Side-chain replacements in a nanobody against a Nostocales DUF1844 protein

The site on this DUF1844 domain-containing protein from Nostocales mixes nonpolar helix and loop surface with charged side chains. A binder must cover the former without stranding the latter away from water or a partner. All structures and binding effects here are model predictions, not experimental findings.

Target sequence: MVNYVPTFLGSVQKAIACTPNNNPNTEAYTQEVLPAARKIRQLAEELGKNQPSTEQMKEAISLLVKIFEVKQVDMEERRERLEEILNIHQLQNTFPEIMSSLKEPILI

Starting nanobody sequence: QVQLQESGGGLVQAGGSLRLSCAASGNITSGDDMGWYRQAPGKEREFVAGILDGFTSYADSVKGRFTISRDNAKNTVYLQMNSLKPEDTAVYYCAADNDEPYRLYWGQGTQVTVSS

Predicted starting complex, target first:
Amino acid sequence: MVNYVPTFLGSVQKAIACTPNNNPNTEAYTQEVLPAARKIRQLAEELGKNQPSTEQMKEAISLLVKIFEVKQVDMEERRERLEEILNIHQLQNTFPEIMSSLKEPILI
Amino acid sequence: QVQLQESGGGLVQAGGSLRLSCAASGNITSGDDMGWYRQAPGKEREFVAGILDGFTSYADSVKGRFTISRDNAKNTVYLQMNSLKPEDTAVYYCAADNDEPYRLYWGQGTQVTVSS
């Protein structure tokens, strides 16, 4: 695959593909992950190279977070993947609530 | 419909290697998600490795030891298992999905037994 400047939805799709399914309930994958991933793929196909709206980006991030929850992705990996997407696409100031929720206190 | 047939399982000494194969037939294309799960006696089925569009993912327990790959011309996915441990003993299942029906297809499984 030729690596090209990623689209926002392409970055979301990569995060889905690169995260393991840690949930032993494989029916949850079928019932929750596959439909959410399909919605993201359909939106990417409809937009092609066009930039999604802010509302479309919010929906895609919400679907990604749902996929991470169902897959039981480690919380640090969820944070790293979401931060990467926001940083690559310069969205840290567009979605400050997401950036706030990614910070965790250091507990000793 | 999709049919999945695993092969390559067997008995191997700890530290050894095995390569599993899963041949897919039916309504599946090179863009479809394929992967491996395993189930040890008395345990739940757990994810091992997945491959989609050249992107791979691995359970933490197998990272660095197992490698998933795919031959799209043959619709076959492979799991190269190196540095095998007794804890890797399980039935290994090939899994696939396709976009048209939202379901996960399973093979019948192949036994891998790692002796100490």

Residues are numbered sequentially along each chain, not by an antibody scheme. Initially, the binder's CDR2 loop lies against target Lys14, Ala17, Cys18 and Thr19, its framework covers target Pro20, Asn21, Pro24 and Thr26, and CDR3 reaches from target Tyr29 to Arg41. Every replacement is made in the template, the best binder so far.

1. The first mutant has glutamate in place of Asp97, Asp99 and Tyr102 in CDR3. Asp97 rests on target Leu34, Asp99 forms a salt bridge with target Arg41, and Tyr102 lies against target Leu34, Pro35 and Arg38, hydrogen-bonding to the arginine. Predicted binding worsens sharply. No reliable pose emerges, so contacts cannot explain the loss.

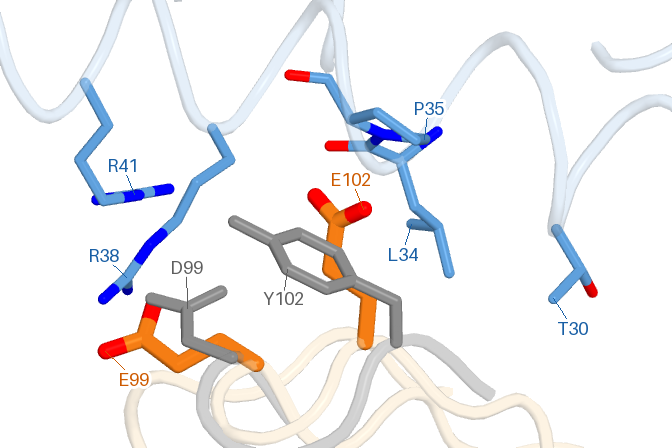
Glu99 and Glu102 overlaid on the template's pose near target Leu34, Arg38 and Arg41, with old side chains gray, new ones orange and target residues blue. Each close-up shows one of several predicted models, with close polar atoms joined by dashes; a bond that most other predictions lack is treated as absent in the text.

2. Glutamate again stands in place of Asp97 and Asp99, the partners of target Leu34 and Arg41, with serine in place of Asn98, which has no steady contact. Predicted binding trails far behind the template's. The placement is uncertain, and since charge is conserved, side-chain length or loop shape may be responsible.

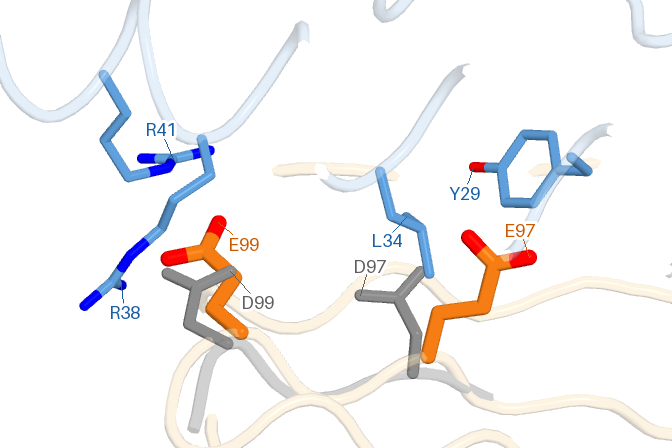
Glu97 and Glu99 overlaid on the template's pose near target Tyr29, Leu34 and Arg41.

3. Arginine in place of Asp33, a CDR1 residue hydrogen-bonded to target Tyr29, accompanies glutamate in place of Asp99 and Tyr102, which face target Arg41 and Arg38. Against the template, this mutant is predicted to bind tighter, and it becomes the new template. Glu99 keeps the Arg41 salt bridge and adds packing on target Ala37 and Arg38. Glu102 retains tyrosine's packing while pairing with Arg38, and Asp97 now lies against Tyr29. Glutamate plausibly suits this helix because its methylenes pack while its tip pairs with arginine. Yet mutant 1 shares both glutamates, so positions 33 and 97 evidently matter too; Arg33's proximity to the like-charged target Lys71 offers no explanation.

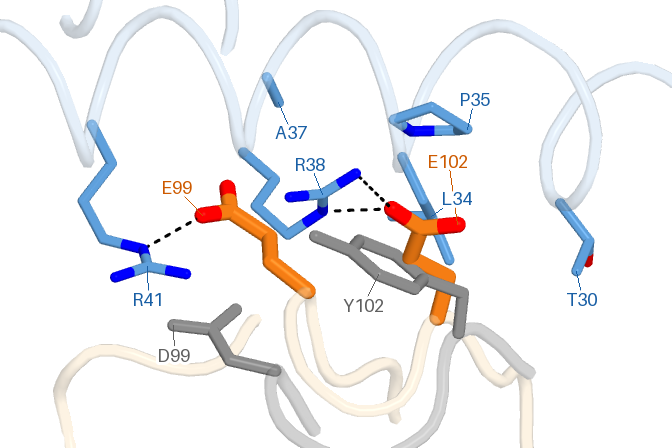
Glu99 and Glu102 beside target Leu34, Pro35, Ala37, Arg38 and Arg41.

4. This mutant carries aspartate in place of Phe55, glutamine in place of Glu102 and methionine in place of Leu104. Phe55 covers target Lys14, Ala17 and Cys18, Glu102 pairs with target Arg38, and Leu104 grazes target Thr26, Tyr29 and Thr30. The predicted verdict is much weaker binding, without a dependable pose. A carboxylate on the largely nonpolar CDR2 patch is one plausible cost.

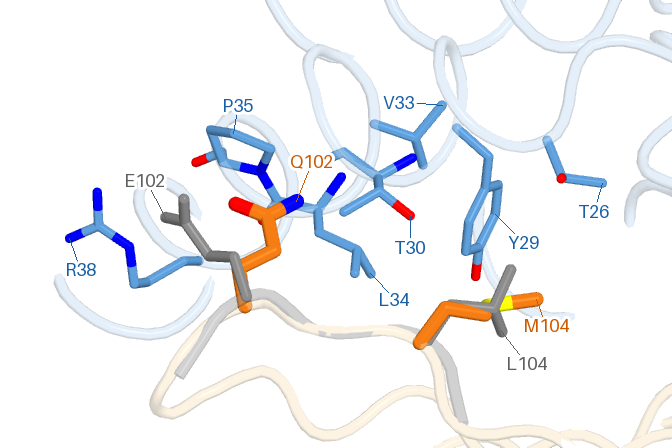
Gln102 and Met104 overlaid on the template's pose near target Tyr29, Thr30 and Arg38.

5. Tryptophan in place of Phe55 and tyrosine in place of Thr56 alter the residues that cover and skim target Ala17 and Cys18. Methionine in place of Asp97 alters a hydrogen-bond partner of target Tyr29. Modelled binding falls far short of the template's, and the pose is unreliable. Added bulk or the loss of a good hydrogen-bond acceptor could contribute.

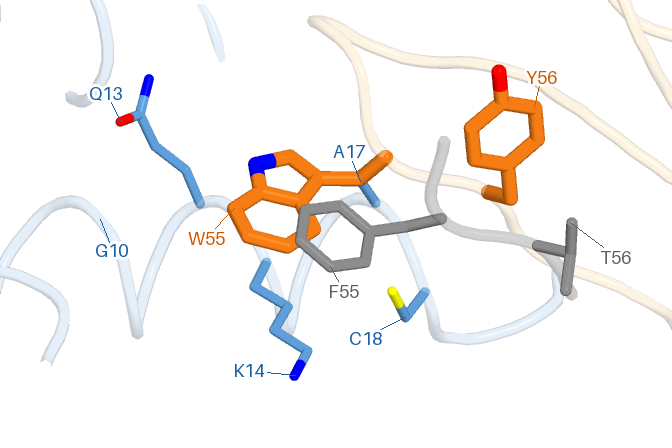
Trp55 and Tyr56 near target Lys14, Ala17 and Cys18.

6. The replacements are tyrosine in place of Arg33, near target Lys71; tyrosine in place of Phe55, on target Lys14, Ala17 and Cys18; and alanine in place of Ser57, on target Cys18 and Thr19. Relative to the template, the mutant is expected to bind far more weakly. No trustworthy complex shows which is responsible.

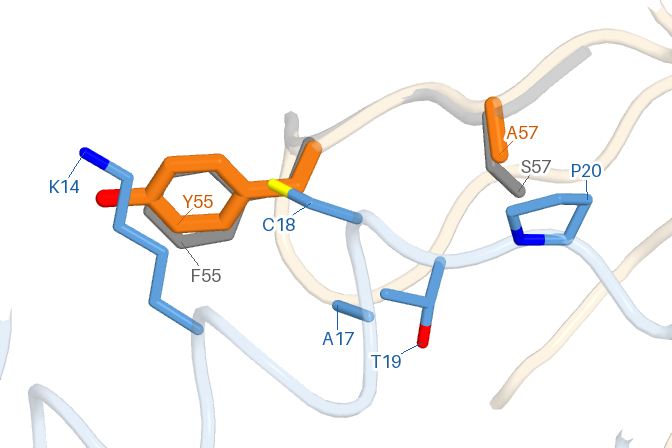
Tyr55 and Ala57 overlaid on the template's pose near target Lys14, Cys18 and Thr19.

7. Methionine in place of Ser57, which meets target Cys18 and Thr19, comes with alanine in place of Tyr58 and leucine in place of Arg103. Tyr58 only brushes target Pro20, and Arg103 target Thr30 and Leu34. Predicted binding drops steeply, with no settled pose. Methionine may be too large for serine's niche.

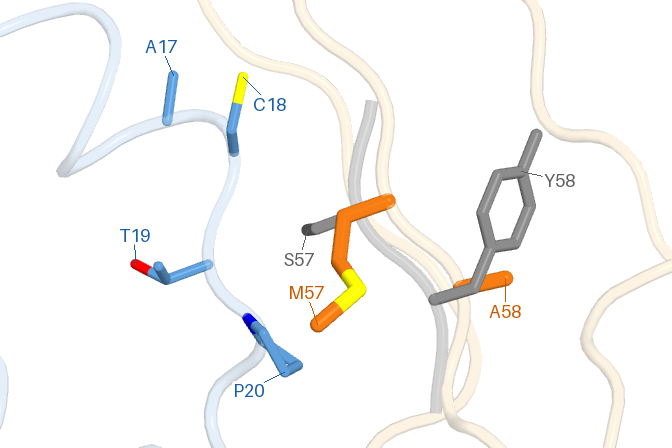
Met57 and Ala58 overlaid on the template's pose near target Cys18, Thr19 and Pro20.

8. Leucine in place of Thr56 and valine in place of Tyr58 change light contacts with target Ala17, Cys18 and Pro20. Aspartate in place of Glu102 shortens the partner of target Arg38. Computed binding lags far behind the template's. The pose is doubtful, and the cost could lie in either loop.

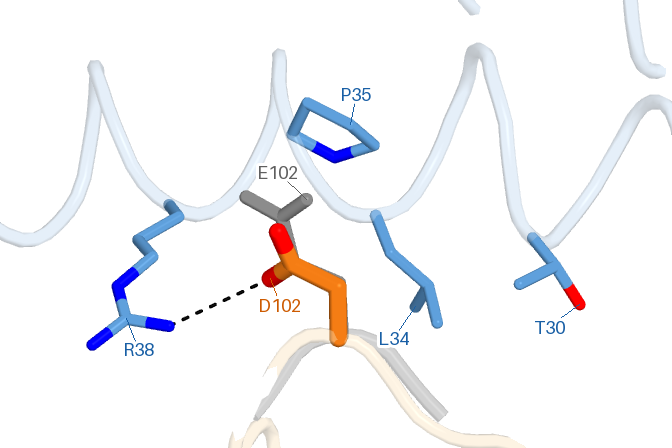
Asp102 near target Leu34, Pro35 and Arg38.

9. This mutant has aspartate in place of Gly31 and glutamate in place of Pro101 and Asp97. Only Asp97 has steady contacts, hydrogen-bonding to target Tyr29 and packing on it and Leu34. Of the two designs, the mutant is predicted to bind tighter and is carried forward as the template. Glu97 preserves those contacts, binder Leu104 gains packing on target Thr30, and Asp31 and Glu101 find no steady partner. Extra negative charge may complement the target's arginines from a distance. Glu97, also present in mutants 1 and 2, is evidently acceptable in this background.

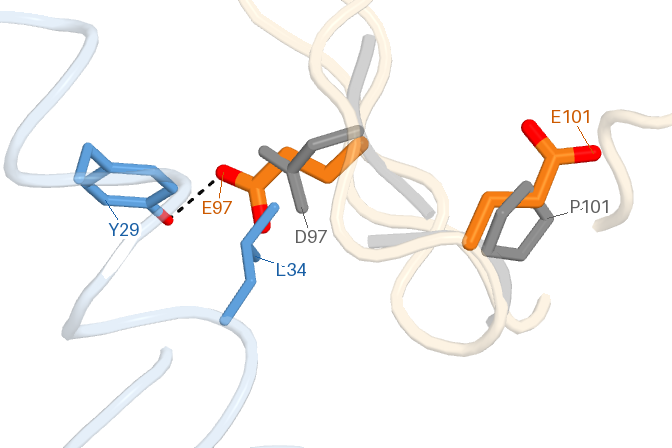
Glu97 and Glu101 with target Tyr29 and Leu34.

10. Tryptophan in place of Phe55, on target Lys14, Ala17 and Cys18, joins asparagine in place of Tyr58, at the edge of target Pro20, and phenylalanine in place of Leu104, on target Tyr29 and Thr30. Predicted binding worsens. Trp55 extends to target Gln13 and Asn58 still skims Pro20, but Phe104 loses Thr30, suggesting that a flat ring fits there less well than leucine.

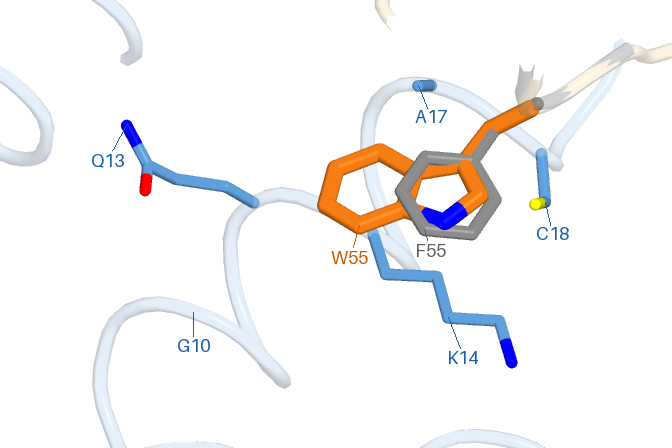
Trp55 against target Gln13, Lys14, Ala17 and Cys18.

11. Phenylalanine in place of Leu104 recurs, with glutamine in place of Phe55, on the target's Ala17 patch, and serine in place of Asn98, which grazes target Leu34. Modelled binding trails the template's. Gln55 and Ser98 keep their predecessors' partners, and binder Arg33 gains a hydrogen bond to the target Thr19 backbone. However, Phe104 again misses target Thr30 and Glu97 leaves Leu34, so looser CDR3 packing is a possible cause.

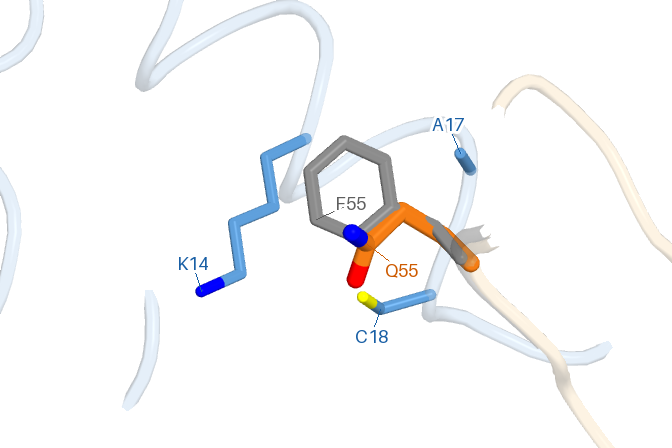
Gln55 against target Lys14, Ala17 and Cys18.

12. Aspartate goes in place of Glu97, on target Tyr29 and Leu34, and of Glu99, on target Ala37, Arg38 and Arg41. Glycine goes in place of Glu100, which forms salt bridges with both arginines. Compared with the template, the mutant is predicted to bind more weakly. Asp97 keeps its contacts, Asp99 retains only the Arg41 bridge, Gly100 offers just a backbone hydrogen bond to Arg38, and Leu104 slips off target Thr30. The lost ion pairs and packing probably outweigh a new bond from the binder's Asp31 backbone to Arg41.

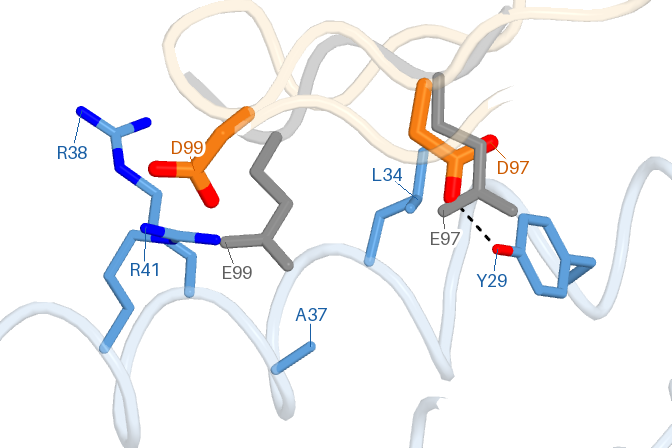
Asp97 and Asp99 near target Tyr29, Leu34, Arg38 and Arg41.

13. CDR2 receives tyrosine in place of Leu52, valine in place of Thr56 and asparagine in place of Ser57, which together touch target Ala17, Cys18 and Thr19. The predicted verdict is weaker binding. All three keep their contacts, and Asn57 adds a hydrogen bond to the Ala17 backbone, so the contacts leave the decline unexplained.

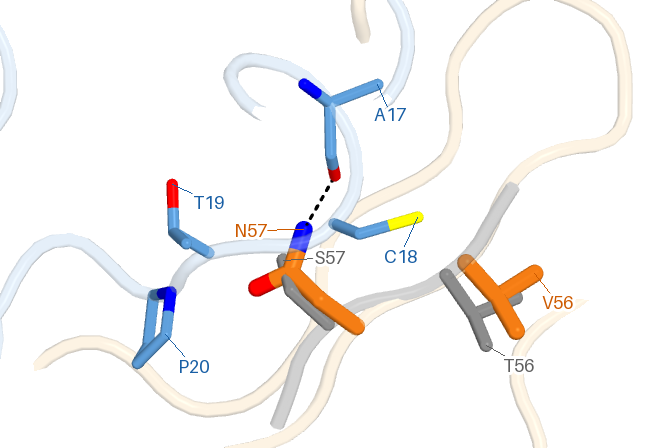
Val56 and Asn57 beside target Ala17, Cys18 and Thr19.

14. Arginine in place of both Ser57 and Tyr58, along target Cys18 to Pro20, accompanies phenylalanine in place of Leu104, on target Tyr29 and Thr30. Expected binding falls well below the template's, and no credible pose remains. Two long cations may be hard to accommodate against this uncharged stretch.

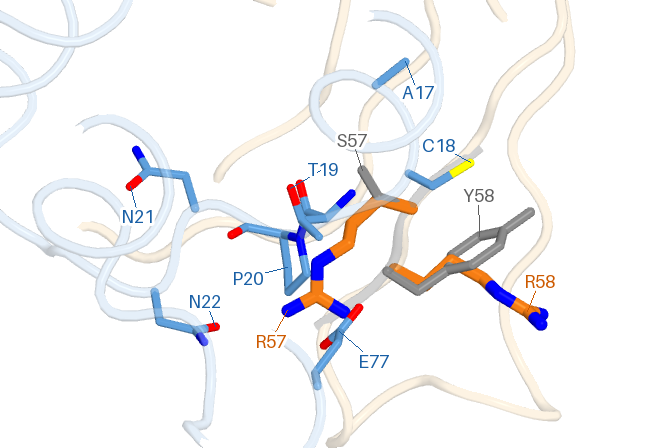
Arg57 and Arg58 overlaid on the template's pose near target Cys18, Thr19 and Pro20.

15. This mutant has aspartate in place of Asn98, tyrosine in place of Glu99 and lysine in place of Leu104. The originals respectively skim target Leu34, pair with target Arg41 and cover target Tyr29 and Thr30. Set against the template, it is predicted to bind much more weakly, with uncertain placement. Removing a salt bridge and charging a packing position could both hurt.

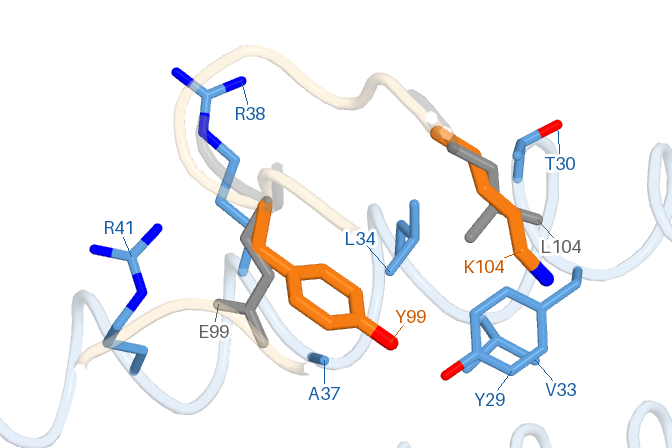
Tyr99 and Lys104 overlaid on the template's pose near target Tyr29, Thr30 and Arg41.

16. Phenylalanine in place of Tyr58, beside target Pro20, is combined with arginine in place of Glu97, bonded to target Tyr29, and glutamine in place of Glu100, paired with target Arg38 and Arg41. Predicted binding deteriorates greatly, leaving no reliable pose. A less acidic CDR3 probably matches the arginines poorly.

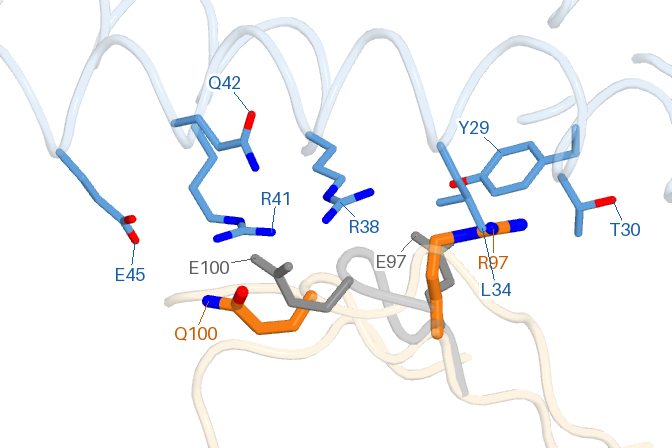
Arg97 and Gln100 overlaid on the template's pose near target Tyr29, Arg38 and Arg41.

17. The replacements are proline in place of Arg33, now hydrogen-bonded to the target Ala17 backbone; tyrosine in place of Glu102, paired with target Arg38; and glutamate in place of Arg103, which skims target Thr30 and Leu34. Computed binding is far below the template's, and the pose is doubtful. The starting design accommodates Tyr102, making proline's backbone constraint or the charge reversal the likelier cause.

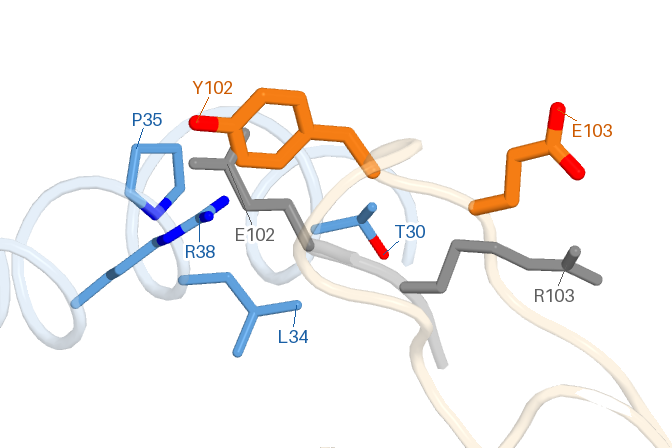
Tyr102 and Glu103 near target Thr30, Leu34 and Arg38.

18. Aspartate in place of Glu97 and Glu99 and asparagine in place of Glu102 shorten the partners of target Tyr29, Arg41 and Arg38, respectively. Mutant and template are predicted to bind about equally, and the template is retained. Asp97 keeps its contacts, Asp99 bridges to Arg41 and packs on target Leu34 and Arg38, and Asn102 hydrogen-bonds to Arg38. Binder Leu104 takes over from Tyr37 on target Thr26, while Glu100 loses Arg38 but keeps Arg41. Since mutant 12 shares both aspartates, its decline more likely stems from Gly100.

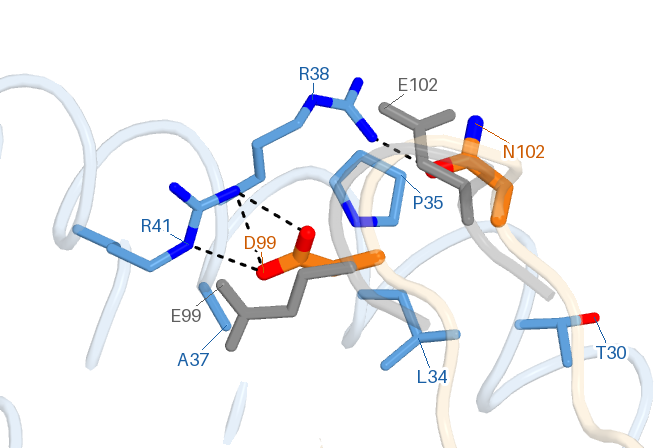
Asp99 and Asn102 beside target Leu34, Pro35, Arg38 and Arg41.

19. Tryptophan in place of Thr56 and tyrosine in place of Ser57, along target Ala17 to Thr19, come with tyrosine in place of Glu99, the partner of target Arg41. Predicted binding declines sharply, without a dependable pose. Crowding at CDR2 and the missing salt bridge are both plausible reasons.

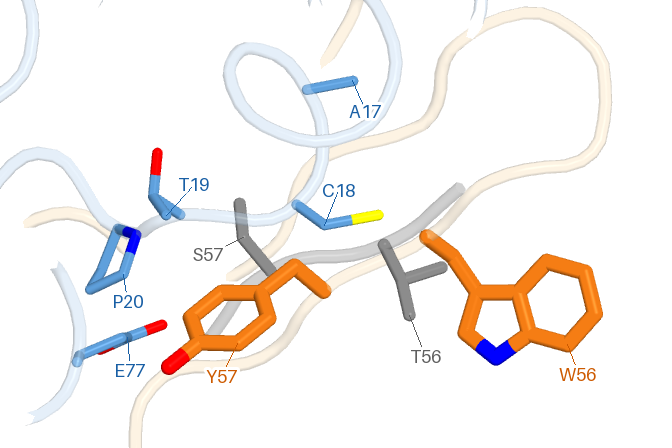
Trp56 and Tyr57 near target Ala17, Cys18 and Thr19.

The best design overall is mutant 9, which differs from the start by Asp31, Arg33, Glu97, Glu99, Glu101 and Glu102. It is predicted to bind far better than the start, with a confidently modelled interface.

Final sequence: QVQLQESGGGLVQAGGSLRLSCAASGNITSDDRMGWYRQAPGKEREFVAGILDGFTSYADSVKGRFTISRDNAKNTVYLQMNSLKPEDTAVYYCAAENEEEERLYWGQGTQVTVSS

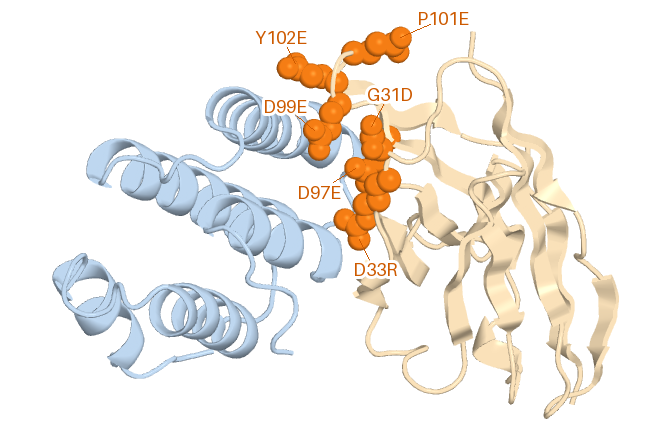
The final complex, with the target pale blue, the binder pale orange and side chains that differ from the start as orange spheres.

The predictions favor an acidic CDR3 against target Arg38 and Arg41, with carboxylates at binder positions 99 and 100, glutamate at 102, and an acidic hydrogen-bond acceptor at 97 for target Tyr29. Aspartates at 97 and 99 with asparagine at 102 serve about as well. Acidity alone is insufficient, since every improved design also has Arg33, which ultimately bonds to the target Ala17 backbone.

The remaining surface appears to want close packing: Leu104 on target Tyr29 and Thr30, and Leu52, Phe55 and a small Ser57 on the patch from target Lys14 to Thr19. Framework Tyr37, Glu44, Phe47 and Trp106 cover target Pro20 to Thr26 but are never varied. Although each mutant combines replacements, the predictions argue against bulk at 56 and 57, replacing Phe55, Tyr58 or Leu104, and removing the negative charge at 97, 99 or 100.